# Reading the interface between a minibinder and an SRPBCC family protein

The binder covers a largely hydrophobic surface on its target, a bacterial SRPBCC family protein. Loops rich in isoleucine, leucine and proline make up much of this patch, together with strand residues and a helical face where a lysine lies among nonpolar side chains.

Target sequence: MAEQTSSSIVVDAPPAEVMAVIADFAAYPQWAKGVTVADVRSSYDDGDPAQAGRAREVFFALDVSPIKDEYTLAYVWDGDRQVTWTLAEGKMLRALDGAYVLRDTGSGATEVTYRLALDVSIPLIGMLKRKGEKILIDTALKGLKKRVESGA

Starting binder, 72 residues: SVDYKKYMNFLLLLVFLLFLGFEDKERIDQLAKFARRKFKEFAEGDDRTQETLDEVSLEVQNVLGKFAKDEQ

In silico complex, binder last:
Amino acid sequence: MAEQTSSSIVVDAPPAEVMAVIADFAAYPQWAKGVTVADVRSSYDDGDPAQAGRAREVFFALDVSPIKDEYTLAYVWDGDRQVTWTLAEGKMLRALDGAYVLRDTGSGATEVTYRLALDVSIPLIGMLKRKGEKILIDTALKGLKKRVESGA
Amino acid sequence: SVDYKKYMNFLLLLVFLLFLGFEDKERIDQLAKFARRKFKEFAEGDDRTQETLDEVSLEVQNVLGKFAKDEQ
């Protein structure tokens, strides 16, 4: 498996508020750069309380002219502490593994760590892959912070 | 017969991703035009083999690496 790239940011809200924004996939087109569709395809039933009612598979469409892509991610949740995902279906991607890990700072804020590993179907120079992962992570963390802190 | 469009489309996406955080629209446009031109030359050339496609892909990636290094 590809090595994961990670970064962290502090979001000025408790973990439950941060995870609520992460889990609100229907709102992603409003704030997540490039996402035009985020459609929950299945959800967990009432079996595991750590995951009950949370999305299980989510379809995404990206439109960053002139590139369009579509993929489906499969999610696993641990309450408001962590969510991880893997690629369930994709065209150009062979893997899109990631995680948000939320740590309560004890002062009303959350340290959000984002981990991401890409694997693509074309030969790719490792430096470009790592830079792409880093930029995706940083963009996602900044967008999440802005969305959460604006009271959305 | 060799499907260069997947390579071109991914590398265009990579151009966008690499420079999204800097909001450098001019560089995105410049690099996207460069990448499209290189794959068009491949598609219109006489040597449309997987080996040549890999070489074109690597050439494009090396140029992207130079510009990405400049943003460090």

The binder's first helix supplies most of the contacts. Its Y7, F10 and L11 gather around target I122, its L12 and L13 meet target I67, and its L17 and L18 reach the helical face. The binder's third helix lies along the target from P123 to K131.

Each design makes substitutions in the current lead, the best binder so far, which at first is the starting sequence. All structures and outcomes here are computed, not measured.

## L to H at position 17, L to V at position 58

Are H17 and V58 a gain-of-affinity pair?

Prediction: No, together they reduce affinity.

In the lead, L17 rests against target L136 and L58 against target I125. Histidine is more polar than leucine and valine is shorter, so either could loosen a hydrophobic contact. The variant cannot be placed reliably on the target, which leaves the cause open.

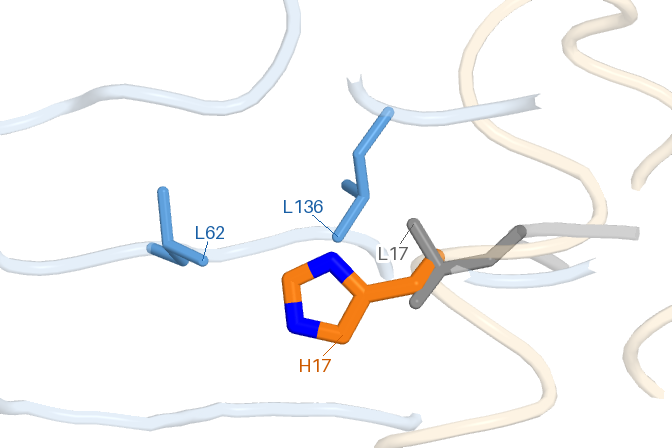
L to H at position 17, with the old side chain gray, the new one orange, and target L62 and L136 blue. Here and below, any dashes link polar atoms that lie close in one sampled model; the discussion ignores those that don't recur across predictions.

## Y to L at position 7, L to W at position 13

Does binding survive the move to L7 and W13 intact?

Prediction: No, it weakens.

The binder gives up an aromatic ring that lies against target I122 and P123, and takes on a bulky one where L13 meets target I67. Lost surface or crowding might be responsible, but no dependable bound structure emerges.

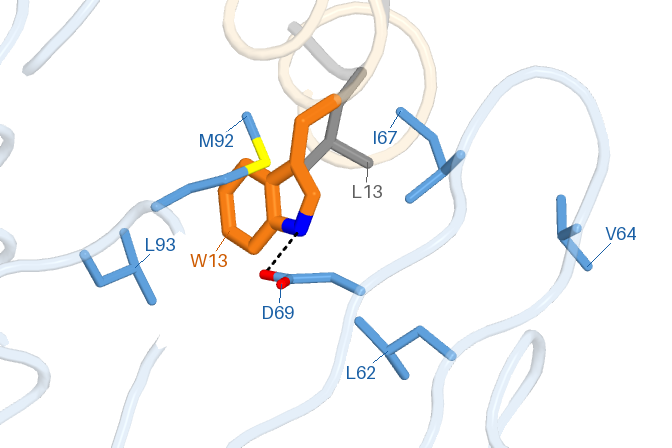
L to W at position 13, near target V64, I67, D69 and M92.

## L to F at position 58

True or false: the F58 variant would outperform the current lead in binding the target.

Prediction: False, the two would roughly tie.

Phenylalanine keeps leucine's contact with target I125 and also reaches P123. There seems to be room for a ring here but little reward for it, so L58 stays.

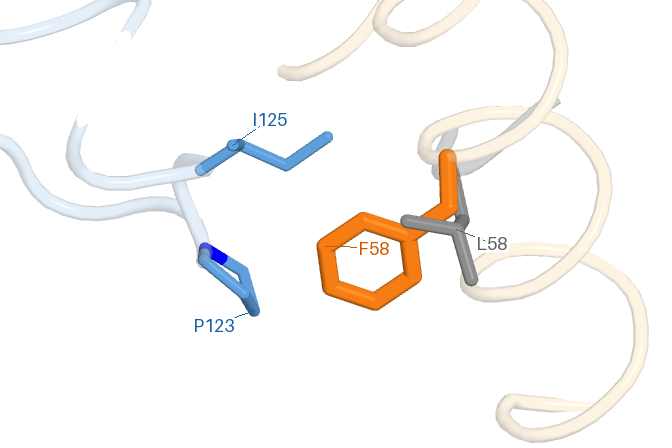
L to F at position 58, beside target P123 and I125.

## Q to M at position 61

Is binding gained or reduced with M61?

Prediction: Reduced.

Binder Q61 hydrogen-bonds to the backbone of target P123 and I125 while nestling against L124, I125 and L128. Methionine is similar in size but lacks the amide, and its placement on the target is uncertain. Because this substitution comes alone, it suggests that those hydrogen bonds anchor the third helix.

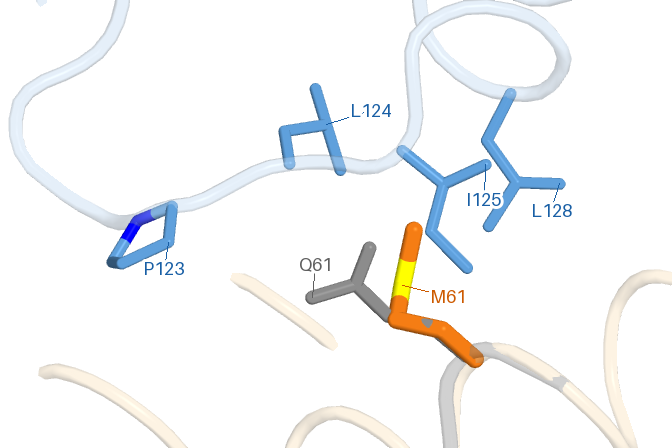
Q to M at position 61, overlaid on the earlier design's pose, with target P123, L124, I125 and L128.

## F to Y at position 10, L to D at position 18

With Y10 and D18, does the binder hold the target more or less avidly?

Prediction: Less avidly, it seems.

Binder F10 sits among target M92, V120, I122 and L124, and binder L18 touches target K131 and I135. Burying a hydroxyl or a carboxylate costs favorable interactions with water. Either could explain the loss, though the new geometry is unresolved.

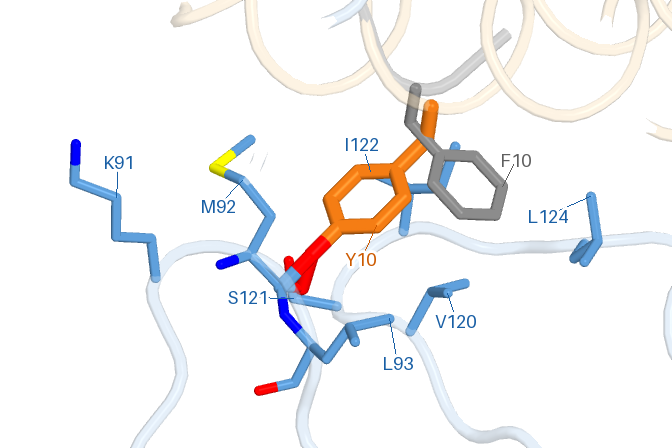
F to Y at position 10, among target M92, V120, I122 and L124.

## K to Q at position 6, L to K at position 18

Is the variant with Q6 and K18 expected to strengthen or weaken binding?

Prediction: It is expected to weaken it.

Binder K6 has no consistent partner in the lead, whereas a lysine at 18 would bring positive charge close to target K131 and nonpolar I135. Repulsion is plausible, but two substitutions and no trustworthy complex leave it unproven.

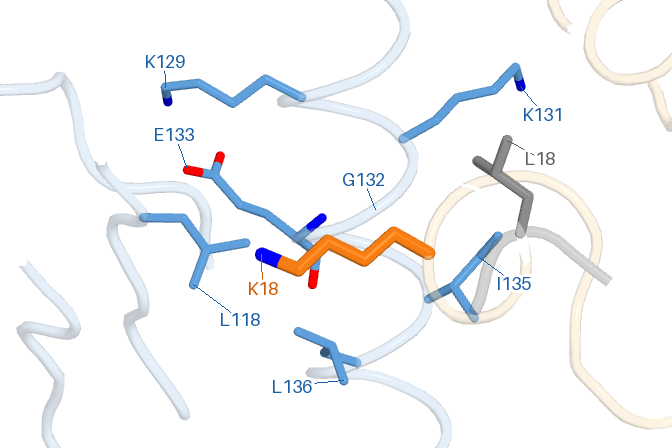
L to K at position 18, overlaid on the earlier design's pose, near target K131, G132 and I135.

## L to E at position 12, Q to S at position 61

Are E12 and S61 a gain-of-affinity pair?

Prediction: No, affinity falls.

Glutamate puts a charge where L12 meets target I67, and serine is probably too short to reproduce glutamine's bonds to the target backbone. The variant settles into no clear binding arrangement, and both substitutions may contribute.

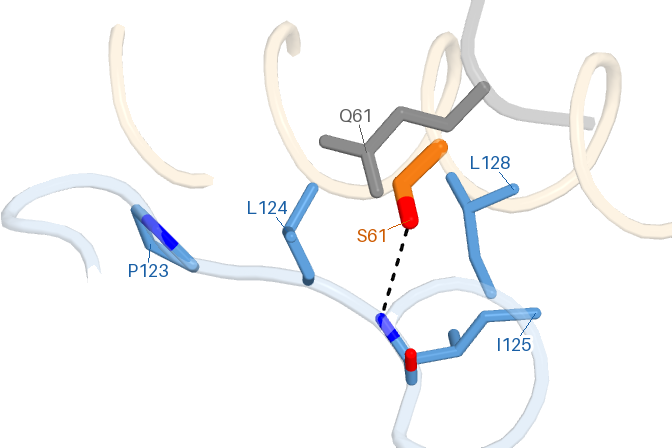
Q to S at position 61, with target P123, L124, I125 and L128.

## R to K at position 36

Does binding survive the change to K36 intact?

Prediction: Yes, essentially intact.

On the binder's second helix, R36 only grazes target P66, and lysine finds no lasting contact. Keeping the charge at such a peripheral site appears to change little. The starting sequence remains the lead.

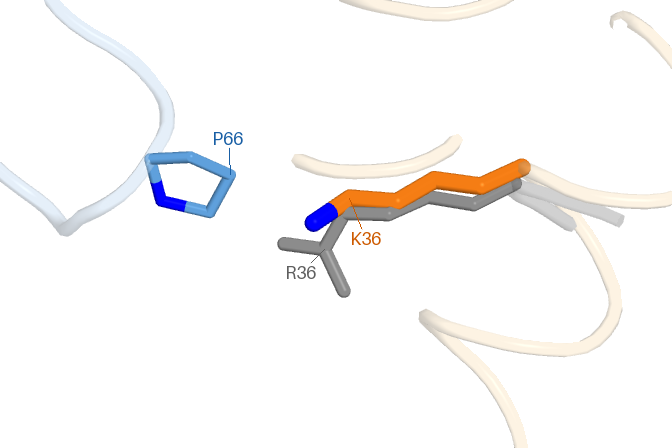
R to K at position 36, with target P66.

## L to I at position 17, L to F at position 18

True or false: the variant with I17 and F18 would outperform the current lead in binding.

Prediction: True, it would outperform it.

Binder I17 keeps target L136 and adds G132 and I135. Binder F18 keeps target K131 and I135 and adds L128. The binder's unchanged F22 now also leans on target K131 and I135. The reshaped hydrophobic side chains seem to cover the helical face more fully, and both carry forward in the new lead.

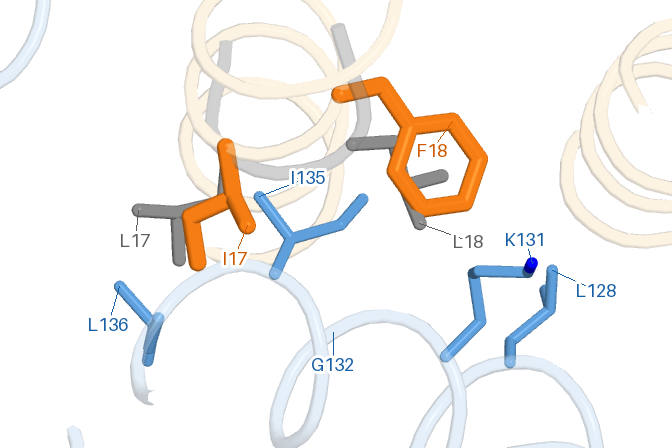
L to I at position 17 and L to F at position 18, with target L128, K131, G132, I135 and L136.

## L to I at position 58, G to L at position 65

Is binding gained or reduced with I58 and L65?

Prediction: Neither; it is about the same.

Binder L65 makes firm contact with target M127, which glycine hardly reaches. However, I58 only brushes target I125, and binder F22 loses target K131. The gain and losses may cancel, and neither substitution is kept.

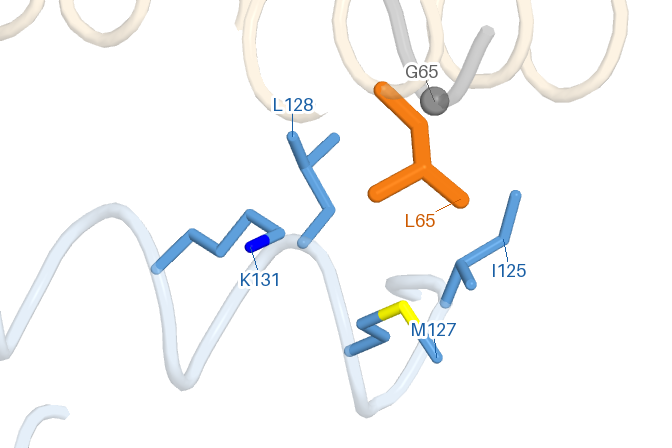
G to L at position 65, near target I125, M127, L128 and K131.

## F to V at position 18, F to Y at position 22

With V18 and Y22, does the binder hold the target more or less avidly?

Prediction: Far less avidly, it seems.

The small V18 retains target K131 but loses L128 and I135. In the binder's adjoining loop, Y22 trades nonpolar contact with target K131 and I135 for a hydrogen bond to K131. That bond apparently cannot repay the lost hydrophobic coverage.

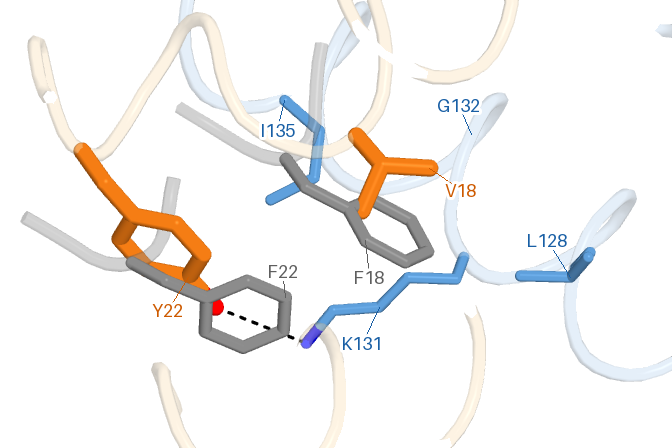
F to V at position 18 and F to Y at position 22, with target L128, K131 and I135.

## F to G at position 16, A to V at position 68

Is the variant with G16 and V68 expected to strengthen or weaken binding?

Prediction: It is expected to strengthen it greatly.

Where alanine skims target K131, V68 engages both M127 and K131. G16 gives up the ring's contact with target V64 and only brushes V64, S65 and P66. Elsewhere, binder F10 shifts from target M92 to L93, and binder F18 loses target L128 and K131.

Valine may fill a gap while glycine relieves crowding, but the contacts alone do not explain so large a gain. This design becomes the lead.

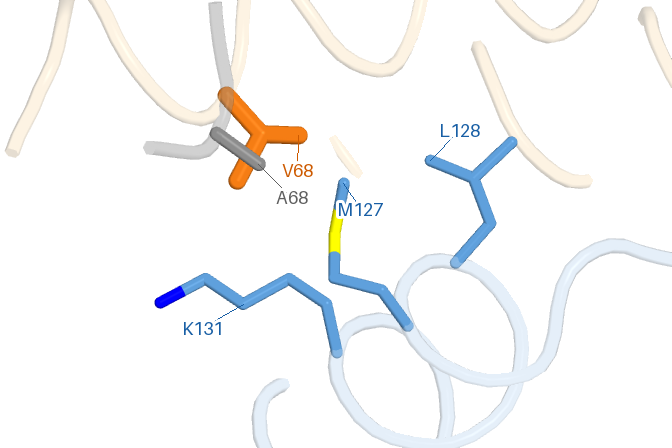
A to V at position 68, beside target M127, L128 and K131.

## F to R at position 19

Is F to R at position 19 a gain-of-affinity substitution?

Prediction: Yes, affinity improves.

Phenylalanine scarcely meets target S65, whereas arginine lies against it and hydrogen-bonds to its backbone. A long hydrogen-bond donor probably suits this polar spot in the loop better than a nonpolar ring. R19 joins the lead.

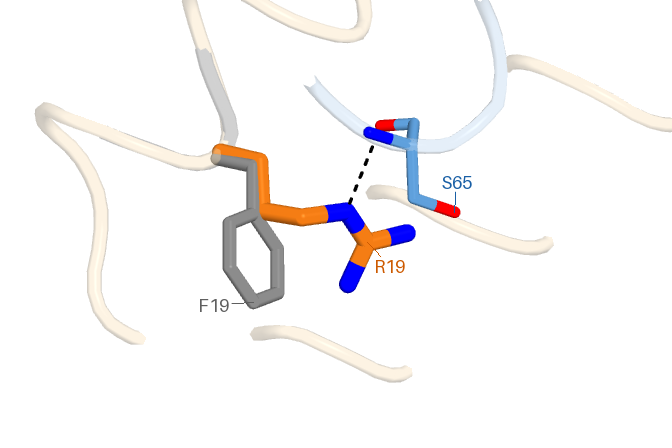
F to R at position 19, beside target S65.

## Y to L at position 7, G to I at position 21

Does binding survive the move to L7 and I21 intact?

Prediction: No, it weakens sharply.

The tyrosine against target I122 and P123 is removed again, and isoleucine may not fit where G21 lightly touches target I135. No reliable complex is available to check either idea. Both designs with L7 fare worse, but neither tests it alone.

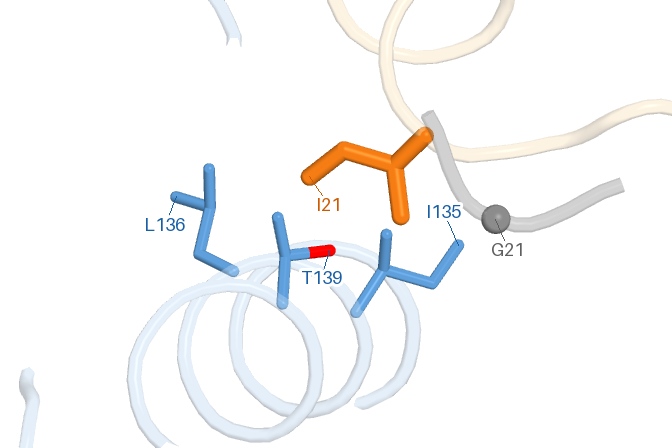
G to I at position 21, overlaid on the earlier design's pose, with target I135, L136 and T139.

## L to W at position 13, I to E at position 17

True or false: the variant with W13 and E17 would outperform the current lead in binding.

Prediction: False, it would underperform by a wide margin.

Binder L13 touches target I67 and M92. Tryptophan keeps I67, leaves M92 and spreads to target P66, G132, I135 and L136. Binder E17 holds only target I135, losing G132 and L136, and binder F18 loses target I135. A charge on this hydrophobic face is a likely cost, as is the rearrangement around tryptophan. A new salt bridge from binder E71 to target K131 does not rescue the design.

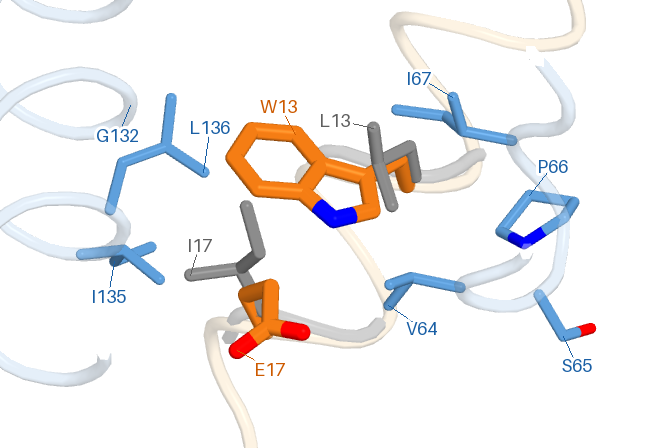
L to W at position 13 and I to E at position 17, with the old binder overlaid on the new pose, near target P66, I67, I135 and L136.

## L to W at position 13, Q to S at position 61

Is binding gained or reduced with W13 and S61?

Prediction: Greatly reduced.

Here W13 keeps target I67 and M92, adds L93 and L118, and hydrogen-bonds to D69. But S61 loses glutamine's bonds to the target backbone, binder R19 loses its bond to target S65, and binder L58 leaves target I125. Extra contact in one place seems unable to replace these anchors.

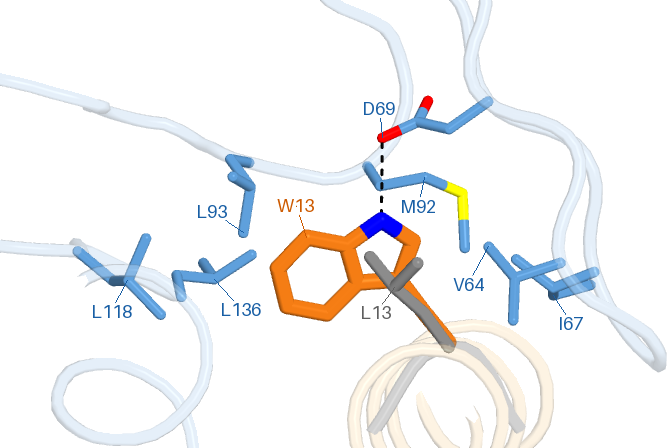
L to W at position 13, among target I67, D69, M92, L93 and L118.

## F to I at position 10, G to V at position 65

With I10 and V65, does the binder hold the target more or less avidly?

Prediction: More avidly, it seems.

Binder I10 keeps target V120 and I122, exchanging L93 and L124 for M92. Binder V65 fits against target I125, M127 and L128, where glycine offers little. Binder N9 also gains target M92, and binder F18 regains target L128 and K131. The pair may seat both helices better, and it is carried forward.

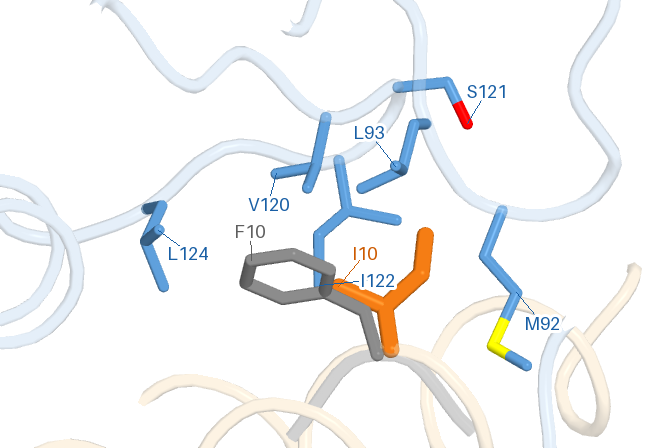
F to I at position 10, among target M92, L93, V120, I122 and L124.

## What the target wants from a binder

This last design is the best overall, with far better predicted binding than the start. It carries the new residues I10, G16, I17, F18, R19, V65 and V68.

Final binder: SVDYKKYMNILLLLVGIFRLGFEDKERIDQLAKFARRKFKEFAEGDDRTQETLDEVSLEVQNVLVKFVKDEQ

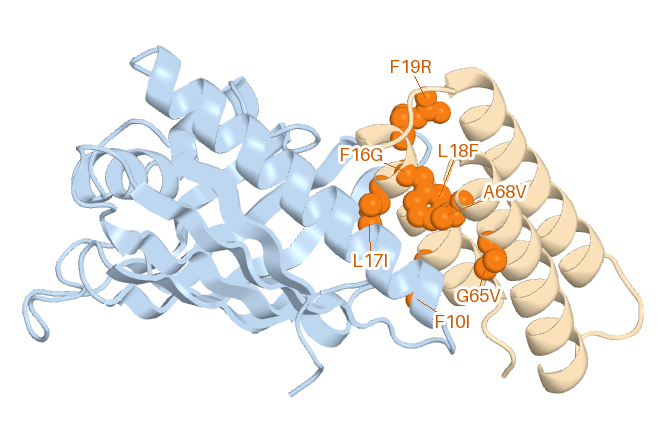
The whole final complex, with the target pale blue, the binder pale orange, and side chains that differ from the start as orange spheres.

The predictions favor a broad hydrophobic face on the binder's first helix. Y7, I10 and L11 surround target I122, and L12 and L13 cover target I67. Binder I17 and F18, helped by F22 in the loop, cover the helical face around target I135. On the third helix, the favored residues are leucine or phenylalanine at 58 and valines at 65 and 68, facing target M127. Glycine at 16 belongs to the favored combination too, although, like every retained substitution except R19, it is tested only in a pair.

The favored polar anchors reach the target's backbone: binder Q61 bonds to target P123 and I125, and binder R19 to target S65.

The predictions argue against replacing Q61. With less certainty, since these substitutions come in pairs, they also disfavor polar or charged residues at 12, 17 and 18, smaller side chains in place of Y7 or F18, and added bulk at 13 or 21.